Edits to an antibody Fv against an EthD domain-containing protein

Target, from a Spirochaetota bacterium: MMKVYTLHKLKKGSTMEDYKKWSPEDQRVNHEHPLVKSFEVYEVIGADKNTLPEIPLGKDAPFDVIEITEVESWEDFVKLCKDDKLEEIEKTWTEKFLDEDSLVVIAVRKI

Starting Fv: VH: QVQLVESGAEVKKPGSSVKVSCKASGGTSKSHDYSWVRQAPGRGLEWMGRFKTLFGIANYAQNFPGRVTITADKSTSTVYMELRSLTSDDTAVYYCARDEPRKGMAVWGQGTMVTVSS VL: AIRMTQSPSTLSASVGDRVTITCRASQTVDNKLAWYQQKPGKAPKLLIYDASKLQSGVPSRFSGSGSGTEFTLTISSLQPDDFATYYCQQRSSSSAITFGQGTRLEIK

The predicted pose of the binder on its target:
Amino acid sequence: MMKVYTLHKLKKGSTMEDYKKWSPEDQRVNHEHPLVKSFEVYEVIGADKNTLPEIPLGKDAPFDVIEITEVESWEDFVKLCKDDKLEEIEKTWTEKFLDEDSLVVIAVRKI
Amino acid sequence: QVQLVESGAEVKKPGSSVKVSCKASGGTSKSHDYSWVRQAPGRGLEWMGRFKTLFGIANYAQNFPGRVTITADKSTSTVYMELRSLTSDDTAVYYCARDEPRKGMAVWGQGTMVTVSS
Amino acid sequence: AIRMTQSPSTLSASVGDRVTITCRASQTVDNKLAWYQQKPGKAPKLLIYDASKLQSGVPSRFSGSGSGTEFTLTISSLQPDDFATYYCQQRSSSSAITFGQGTRLEIK
């Protein structure tokens, strides 16, 4: 088991409100895929850039959205990226919501 | 309005490799996918593979096992196709095309003639 | 891979004729079928997608039909500009795109 974090900013001209209207369909399509063990989407509400945490939480964060996809292996994640069943959702995401220069994809495992 | 401009014709020896470029004049983004299609003289169209820009991965036709690599350089809006271990059977015109999931290949390059001869 | 078989291989017709070209798939491709026109020395041109939807800028005399394994391209009134080779293409999987072998349309 591994988790793949997909982090990005929203495209200029789109809003978190619009993203939240679309995101349920994206989550449904991902949850229905047999290779997806879990799929979670988080709004970034802020970041702390200081050596010591500040109160209140800073709002200037490097990302707006974090997606966490749980799969058995990196090979399975690559299969998802190639899968026709996800193409419509991925097309909508890239055209309407993804600031493509902000995109970061990282794979993690629990220590 | 996008135009796809391919690199110039090439003459290659058997056993070598060729790398054809395809530049998108209107730029490219994560939402733009690209296919490579070849056509031997007097023959039909043969799909070689499709590059999905979103994660920088490609699907390849099974009749080119291990011989084709498709890559892209976003900074130059250029897609590349490399075909290795060339034989005379690989003599063809090589096209790039912008490939939309629901439609297909609506925009094509002008084609690159690759001739493989000893 | 899904095999696509076109018929006929060559078709001769006169200006004004109604022309039909067929494409058969070795297994269902649902409606994921496109048609292309190619003239000598030129890149292919997309005509029809999703079996029956006309690409922008394509004359209305072109039409497509079918689903599953049997598809047709029809030109309702053949024009001199329609002399070309026509290819079907199945798109049921991004890892298995295949073209038919082509149909050469000759003007009598």

The site is mostly helical, with charged target residues such as D84, E87, E88, E90 and K91 near C81 and W93. Binder residues are marked VH or VL and numbered sequentially along each chain. Every structure and binding outcome here comes from computation rather than experiment. Each mutant is built on and compared with the template, the best design so far.

1. Introduced into the starting template, VH S31R and K52Y produce a large predicted loss in binding. In the template, VH S31 hydrogen-bonds through its backbone to target K91 and rests against T94 and E95. VH K52, in CDR-H2, forms a salt bridge with target E90 and a hydrogen bond to the C81 backbone. The mutant has no reliable pose, so its contacts are unknown.

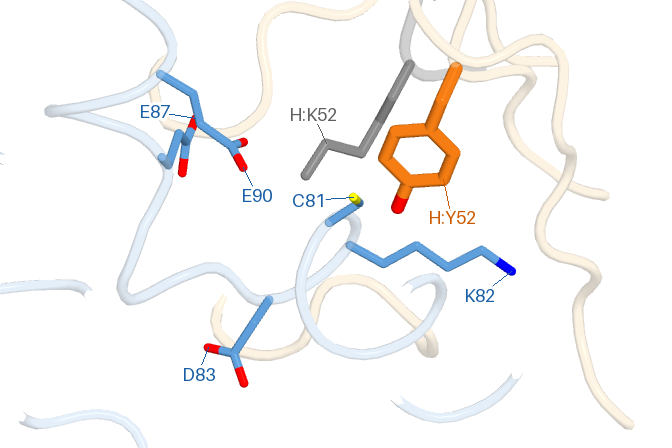
VH K52Y near target C81, E87 and E90, with the old side chain gray, the new one orange and target residues blue. Here and below, any dashes link polar atoms that lie close in one sampled model; some don't hold up in repeat predictions, and the text doesn't count them.

2. With VH I57H and VL S94G, the predicted hold on the target loosens sharply. VH I57 lies against target C81 and K82, while VL S94 hydrogen-bonds to target D84. Histidine is more polar and glycine has no hydroxyl, so either edit could matter; no dependable pose emerges.

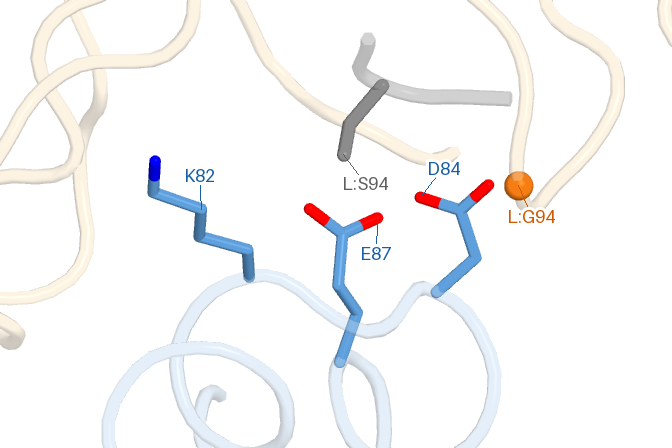
VL S94G overlaid on the template pose, near target K82, D84 and E87.

3. Introducing VL D30G and A96P is predicted to lower binding greatly. Neither original residue keeps a steady target contact, and the mutant cannot be placed with confidence. Glycine frees a backbone and proline restricts it, so altered loop shape is a possible cause.

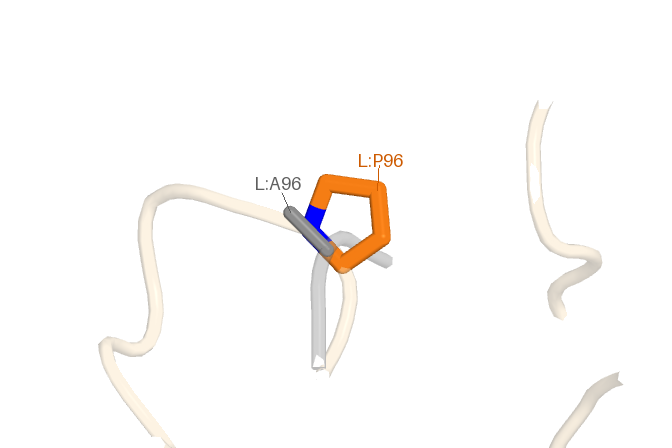
VL A96P overlaid on the template pose, with no target residue close enough to draw.

4. The binder bearing VH K52Y alone is predicted to engage the target far less tightly than the template does. Its pose is unresolved, but tyrosine cannot replace the positive charge facing target E90. This edit suffices for a loss like that of mutant 1, leaving VH S31R unjudged.

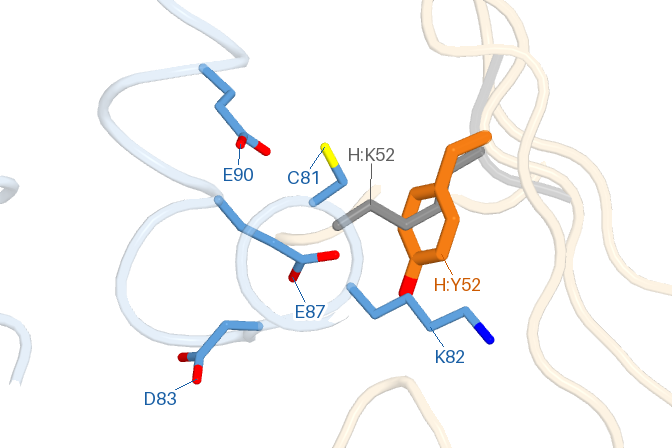
VH K52Y overlaid on the template pose, near target C81, E87 and E90.

5. Computationally, the binder carrying VH K52V and VL S93A binds very unfavorably compared with the template. No trustworthy pose results. VL S93 only grazes target D84, so suspicion falls on the valine, which lacks lysine's reach and charge.

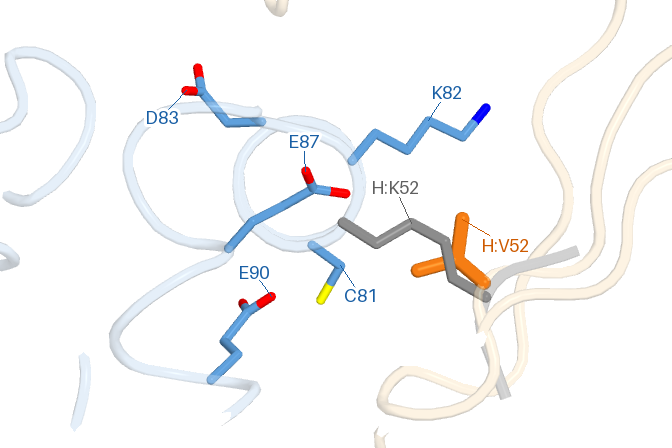
VH K52V overlaid on the template pose, near target C81, E87 and E90.

6. VH K52L is expected to lower affinity steeply. Leucine can neither pair with target E90 nor donate a side-chain hydrogen bond to the C81 backbone, and the pose is again uncertain. With tyrosine, valine and leucine all faring badly, the lysine's amino group is probably what counts.

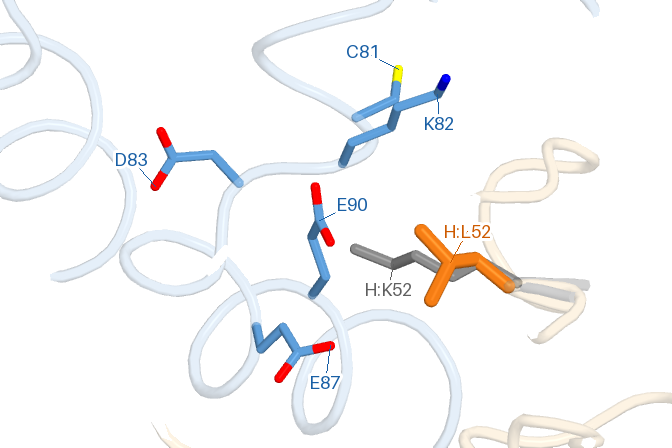
VH K52L overlaid on the template pose, near target C81, E87 and E90.

7. Introduced into the template, VH S31N and I57Y produce a predicted loss in binding. Both enlarge a contact residue, the first beside target T94 and E95, the second beside C81 and K82. Crowding is plausible, but cannot be checked without a settled pose.

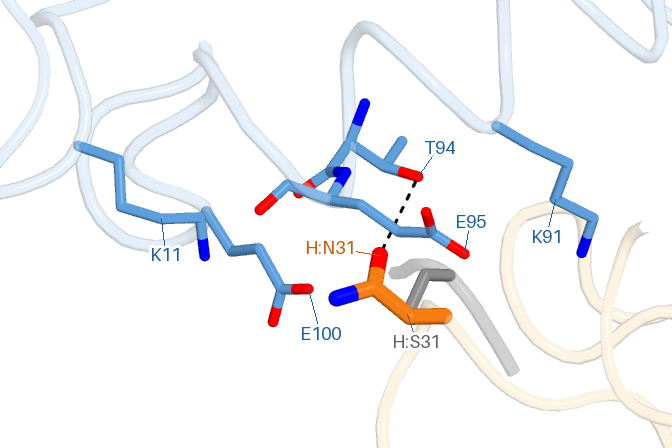
VH S31N near target K91, T94, E95 and E100.

8. With VH K30H and F55I, the modelled hold loosens. VH K30 contacts target E100 through packing and a backbone hydrogen bond, and VH F55 covers target C81. The mutant gives up a full positive charge and an aromatic ring together, and its doubtful pose cannot separate their effects.

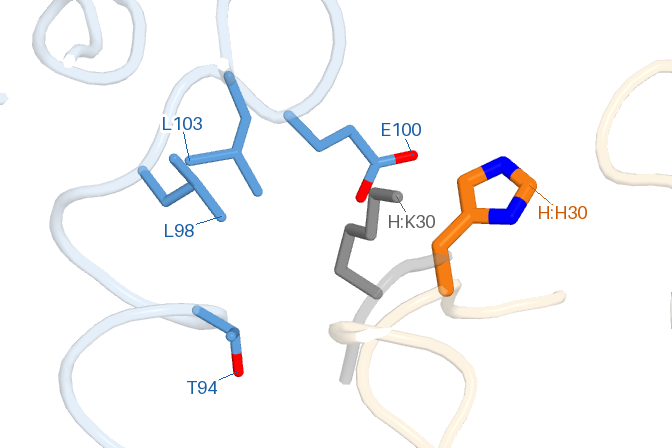
VH K30H overlaid on the template pose, near target T94, L98, E100 and L103.

9. Introducing VH S31W and P101K is predicted to lower binding. VH P101, in CDR-H3, sits against target E87 and K91. Lysine there might be repelled by target K91, and tryptophan might overfill the serine's space, but no convincing pose supports either idea.

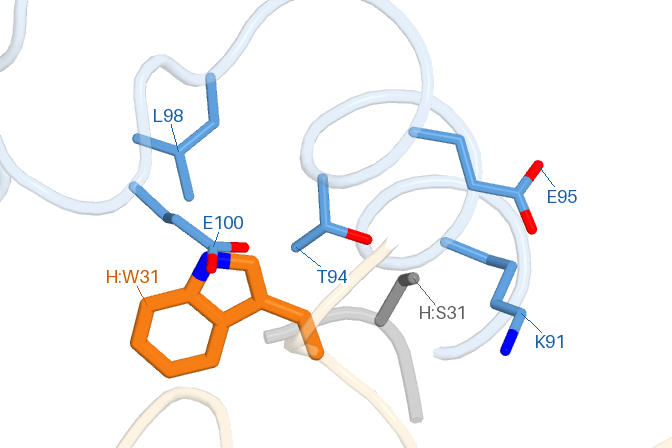
VH S31W overlaid on the template pose, near target K91, T94, E95 and E100.

10. The binder bearing VL S92Y and S93V is predicted to engage the target more tightly than the template does. These CDR-L3 positions only brush target D84, before and after. Elsewhere, VH L54 moves from target E90 and T94 to L98 and L103, more natural partners for a leucine, while VH K74 loses its salt bridge to target E100. The benefit may be indirect, and neither edit can be credited alone. This mutant becomes the template.

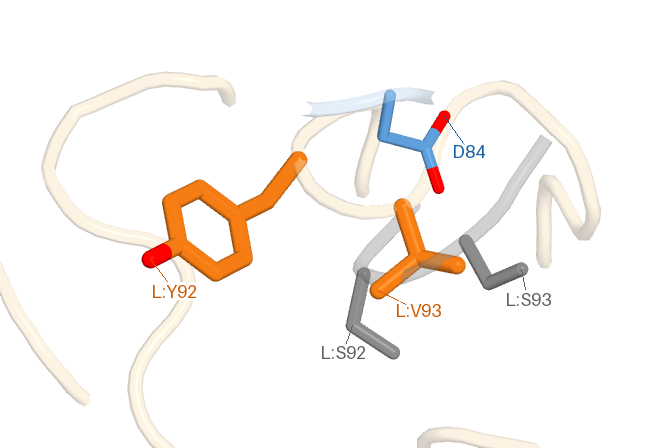
VL S92Y and S93V near target D84.

11. Computationally, the binder carrying VH A58T and P101I binds comparably to the template. Isoleucine reaches target E87 as well as K91, which the proline already touches. Position 58 loses its backbone hydrogen bond to target K82, but VH N59 gains one to that residue's backbone. VL S94 and S95 lose hydrogen bonds to target D84. The changes appear to cancel, and the template stays.

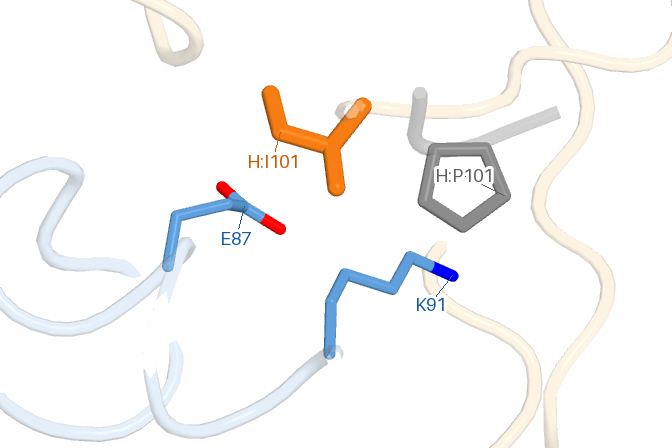
VH P101I near target E87 and K91.

12. VH I57V is expected to raise affinity. The shorter side chain gives up target V78 but stays against C81 and K82, and VH D33 gains a salt bridge with target K91. A compact nonpolar residue may let the loop seat better, consistent with the losses in the histidine and tyrosine mutants, though those carry second edits. VH V57 joins the template.

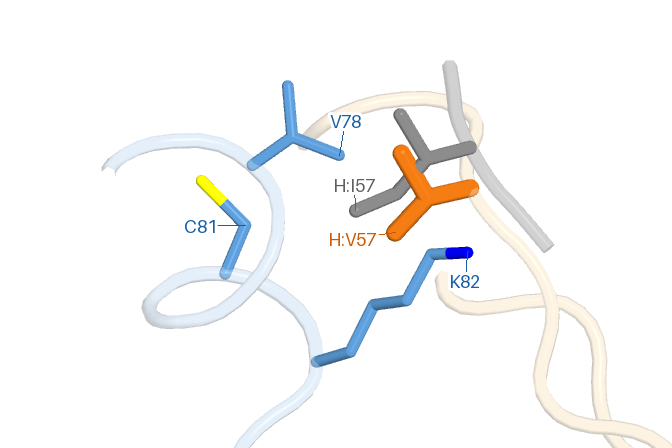
VH I57V near target V78, C81 and K82.

13. Introduced into the template, VH P101D and R102W produce essentially no net change in predicted binding. The arginine's salt bridges to target E88 and E95 and its hydrogen bond to T92 disappear, and the aspartate lies near the like charge of E95. Tryptophan takes over packing against target K91, while contact with target E100 passes from VH K30 to S31 and L54. These new contacts may compensate. Neither edit is kept.

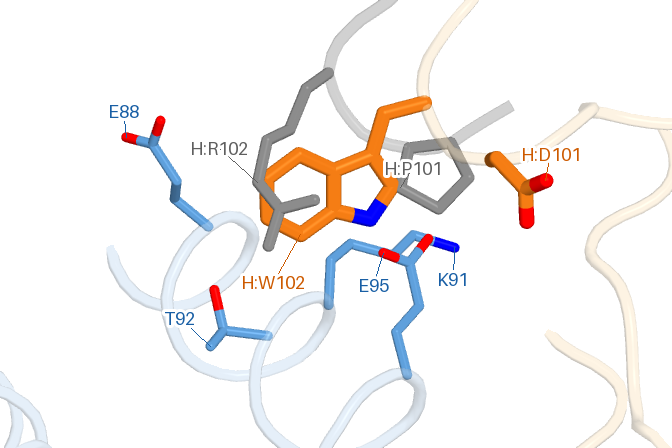
VH P101D and R102W near target E88, K91, T92 and E95.

14. With VH P101I alone, the modelled hold is about unchanged. Isoleucine again spans target E87 and K91, and VH R102 gains a hydrogen bond to the target E88 backbone. As in mutant 11, VL S94 and S95 let go of target D84, perhaps offsetting the gain. The template stays.

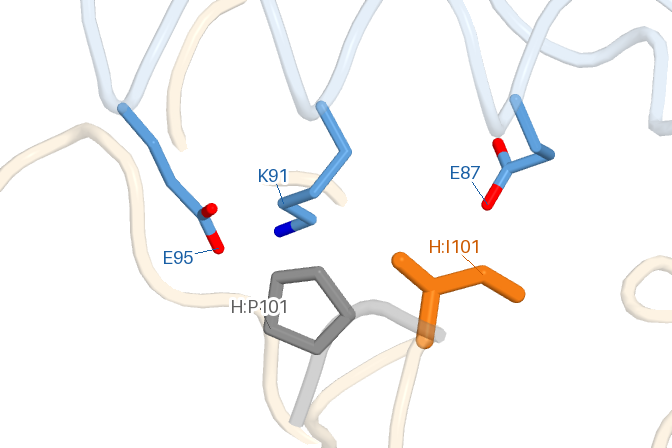
VH P101I near target E87, K91 and E95.

15. Introducing VH P101I with K103G is predicted to raise binding. Position 103 has no steady target contact as either residue, yet comparison with mutant 14 points to the glycine, at least alongside isoleucine. It may help CDR-H3 settle: VH I101 contacts target E87 and K91, and VH R102 adds packing on K91 and a hydrogen bond to the E88 backbone. VH L54 also reaches target E100, although the VH K30 hydrogen bond and VH D33 salt bridge are lost. Both edits enter the template.

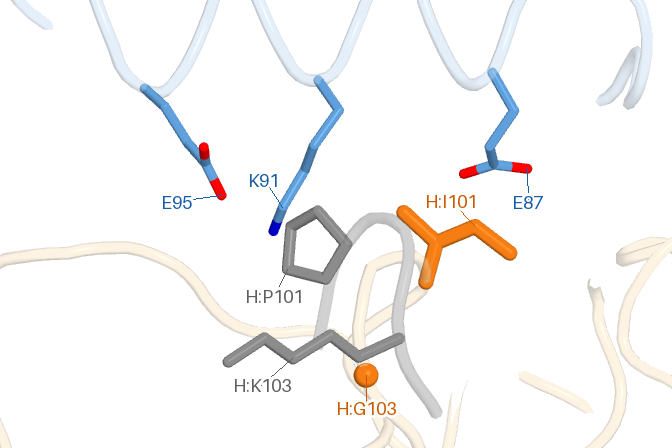
VH P101I and K103G near target E87, K91 and E95.

16. The binder bearing VL S94D is predicted to engage the target less tightly than the template does. The serine now hydrogen-bonds to target E87, and aspartate puts a negative charge beside that glutamate. It gains a salt bridge to target K91 and a backbone hydrogen bond to D84, but VH R102 loses its contacts with K91 and the E88 backbone. Repulsion and these losses probably outweigh the gains.

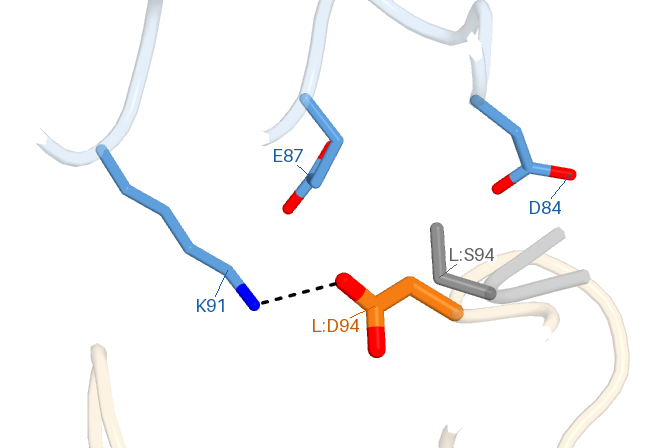
VL S94D near target D84, E87 and K91.

17. Computationally, the binder carrying VH T28S and VL A96P binds far less favorably than the template. Neither position contacts the target steadily, before or after. VH E100 comes near the like charge of target E95 and VL S95 loses its hydrogen bond to target D84, but such shifts hardly explain so large a drop. Mutant 3 shares the proline, making CDR-L3 distortion a suspect, though the edit is never isolated.

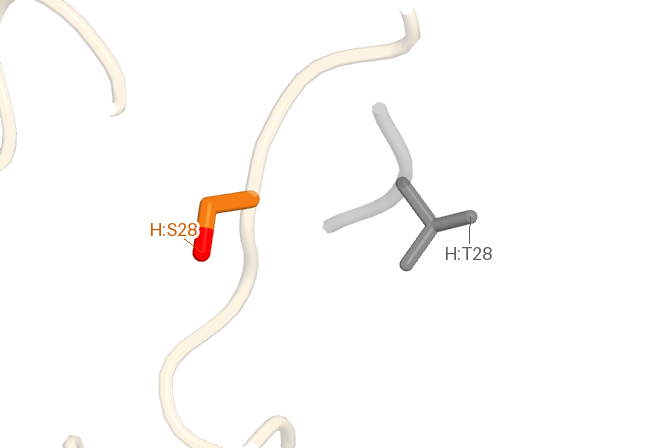
VH T28S with the template overlaid on the new pose, and no target residue close enough to draw.

18. VH S29D and R50K together are expected to lower affinity. Lysine preserves the salt bridge to target E87, whereas aspartate turns a glancing contact with target E100 into a like-charge encounter. VH K52 also loses its bridge to target E90, and VH L54 leaves target L98. Repulsion is a plausible cause, but the edits are not separated.

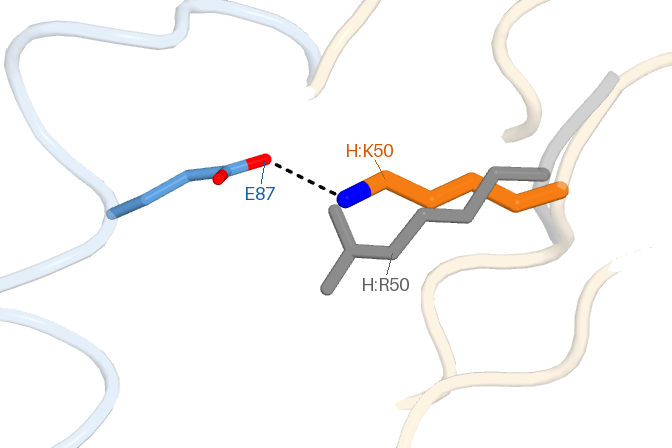
VH R50K near target E87.

The best design overall is mutant 15, carrying VH I57V, P101I and K103G with VL S92Y and S93V. Its predicted binding is far better than that of the start, and its modelled interface is moderately confident.

Final Fv: VH: QVQLVESGAEVKKPGSSVKVSCKASGGTSKSHDYSWVRQAPGRGLEWMGRFKTLFGVANYAQNFPGRVTITADKSTSTVYMELRSLTSDDTAVYYCARDEIRGGMAVWGQGTMVTVSS VL: AIRMTQSPSTLSASVGDRVTITCRASQTVDNKLAWYQQKPGKAPKLLIYDASKLQSGVPSRFSGSGSGTEFTLTISSLQPDDFATYYCQQRYVSSAITFGQGTRLEIK

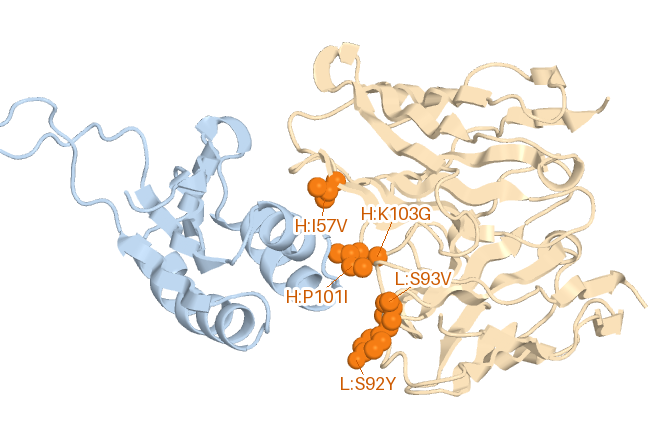
The final complex, with the target pale blue, the binder pale orange and side chains that differ from the start as orange spheres.

The predictions favor positive side chains facing this target's glutamates. The clearest case is lysine at VH 52, which in the final model bridges target E87 and E90 and hydrogen-bonds to the C81 backbone. VH R50 also pairs with target E87, VL K32 with E88, and VH R102 with E88 and E95, although that last arginine can be replaced in one double mutant without net predicted cost.

They also favor well-fitted nonpolar residues: VH L54 against target L98 and L103, VH F55 against C81 and W93, and a compact VH V57 against C81 and K82. Small hydroxyl side chains suit VH 31, facing target E100, and VL 94 and 95, facing E87 and D84. Residues with little direct contact matter too, with VH G103 favored alongside I101, and VL Y92 with V93.

The predictions argue against uncharged replacements at VH 52 and aspartate at VL 94. On weaker evidence from paired edits, they also discourage bulk at VH 31 or 57, aspartate at VH 29 and proline at VL 96.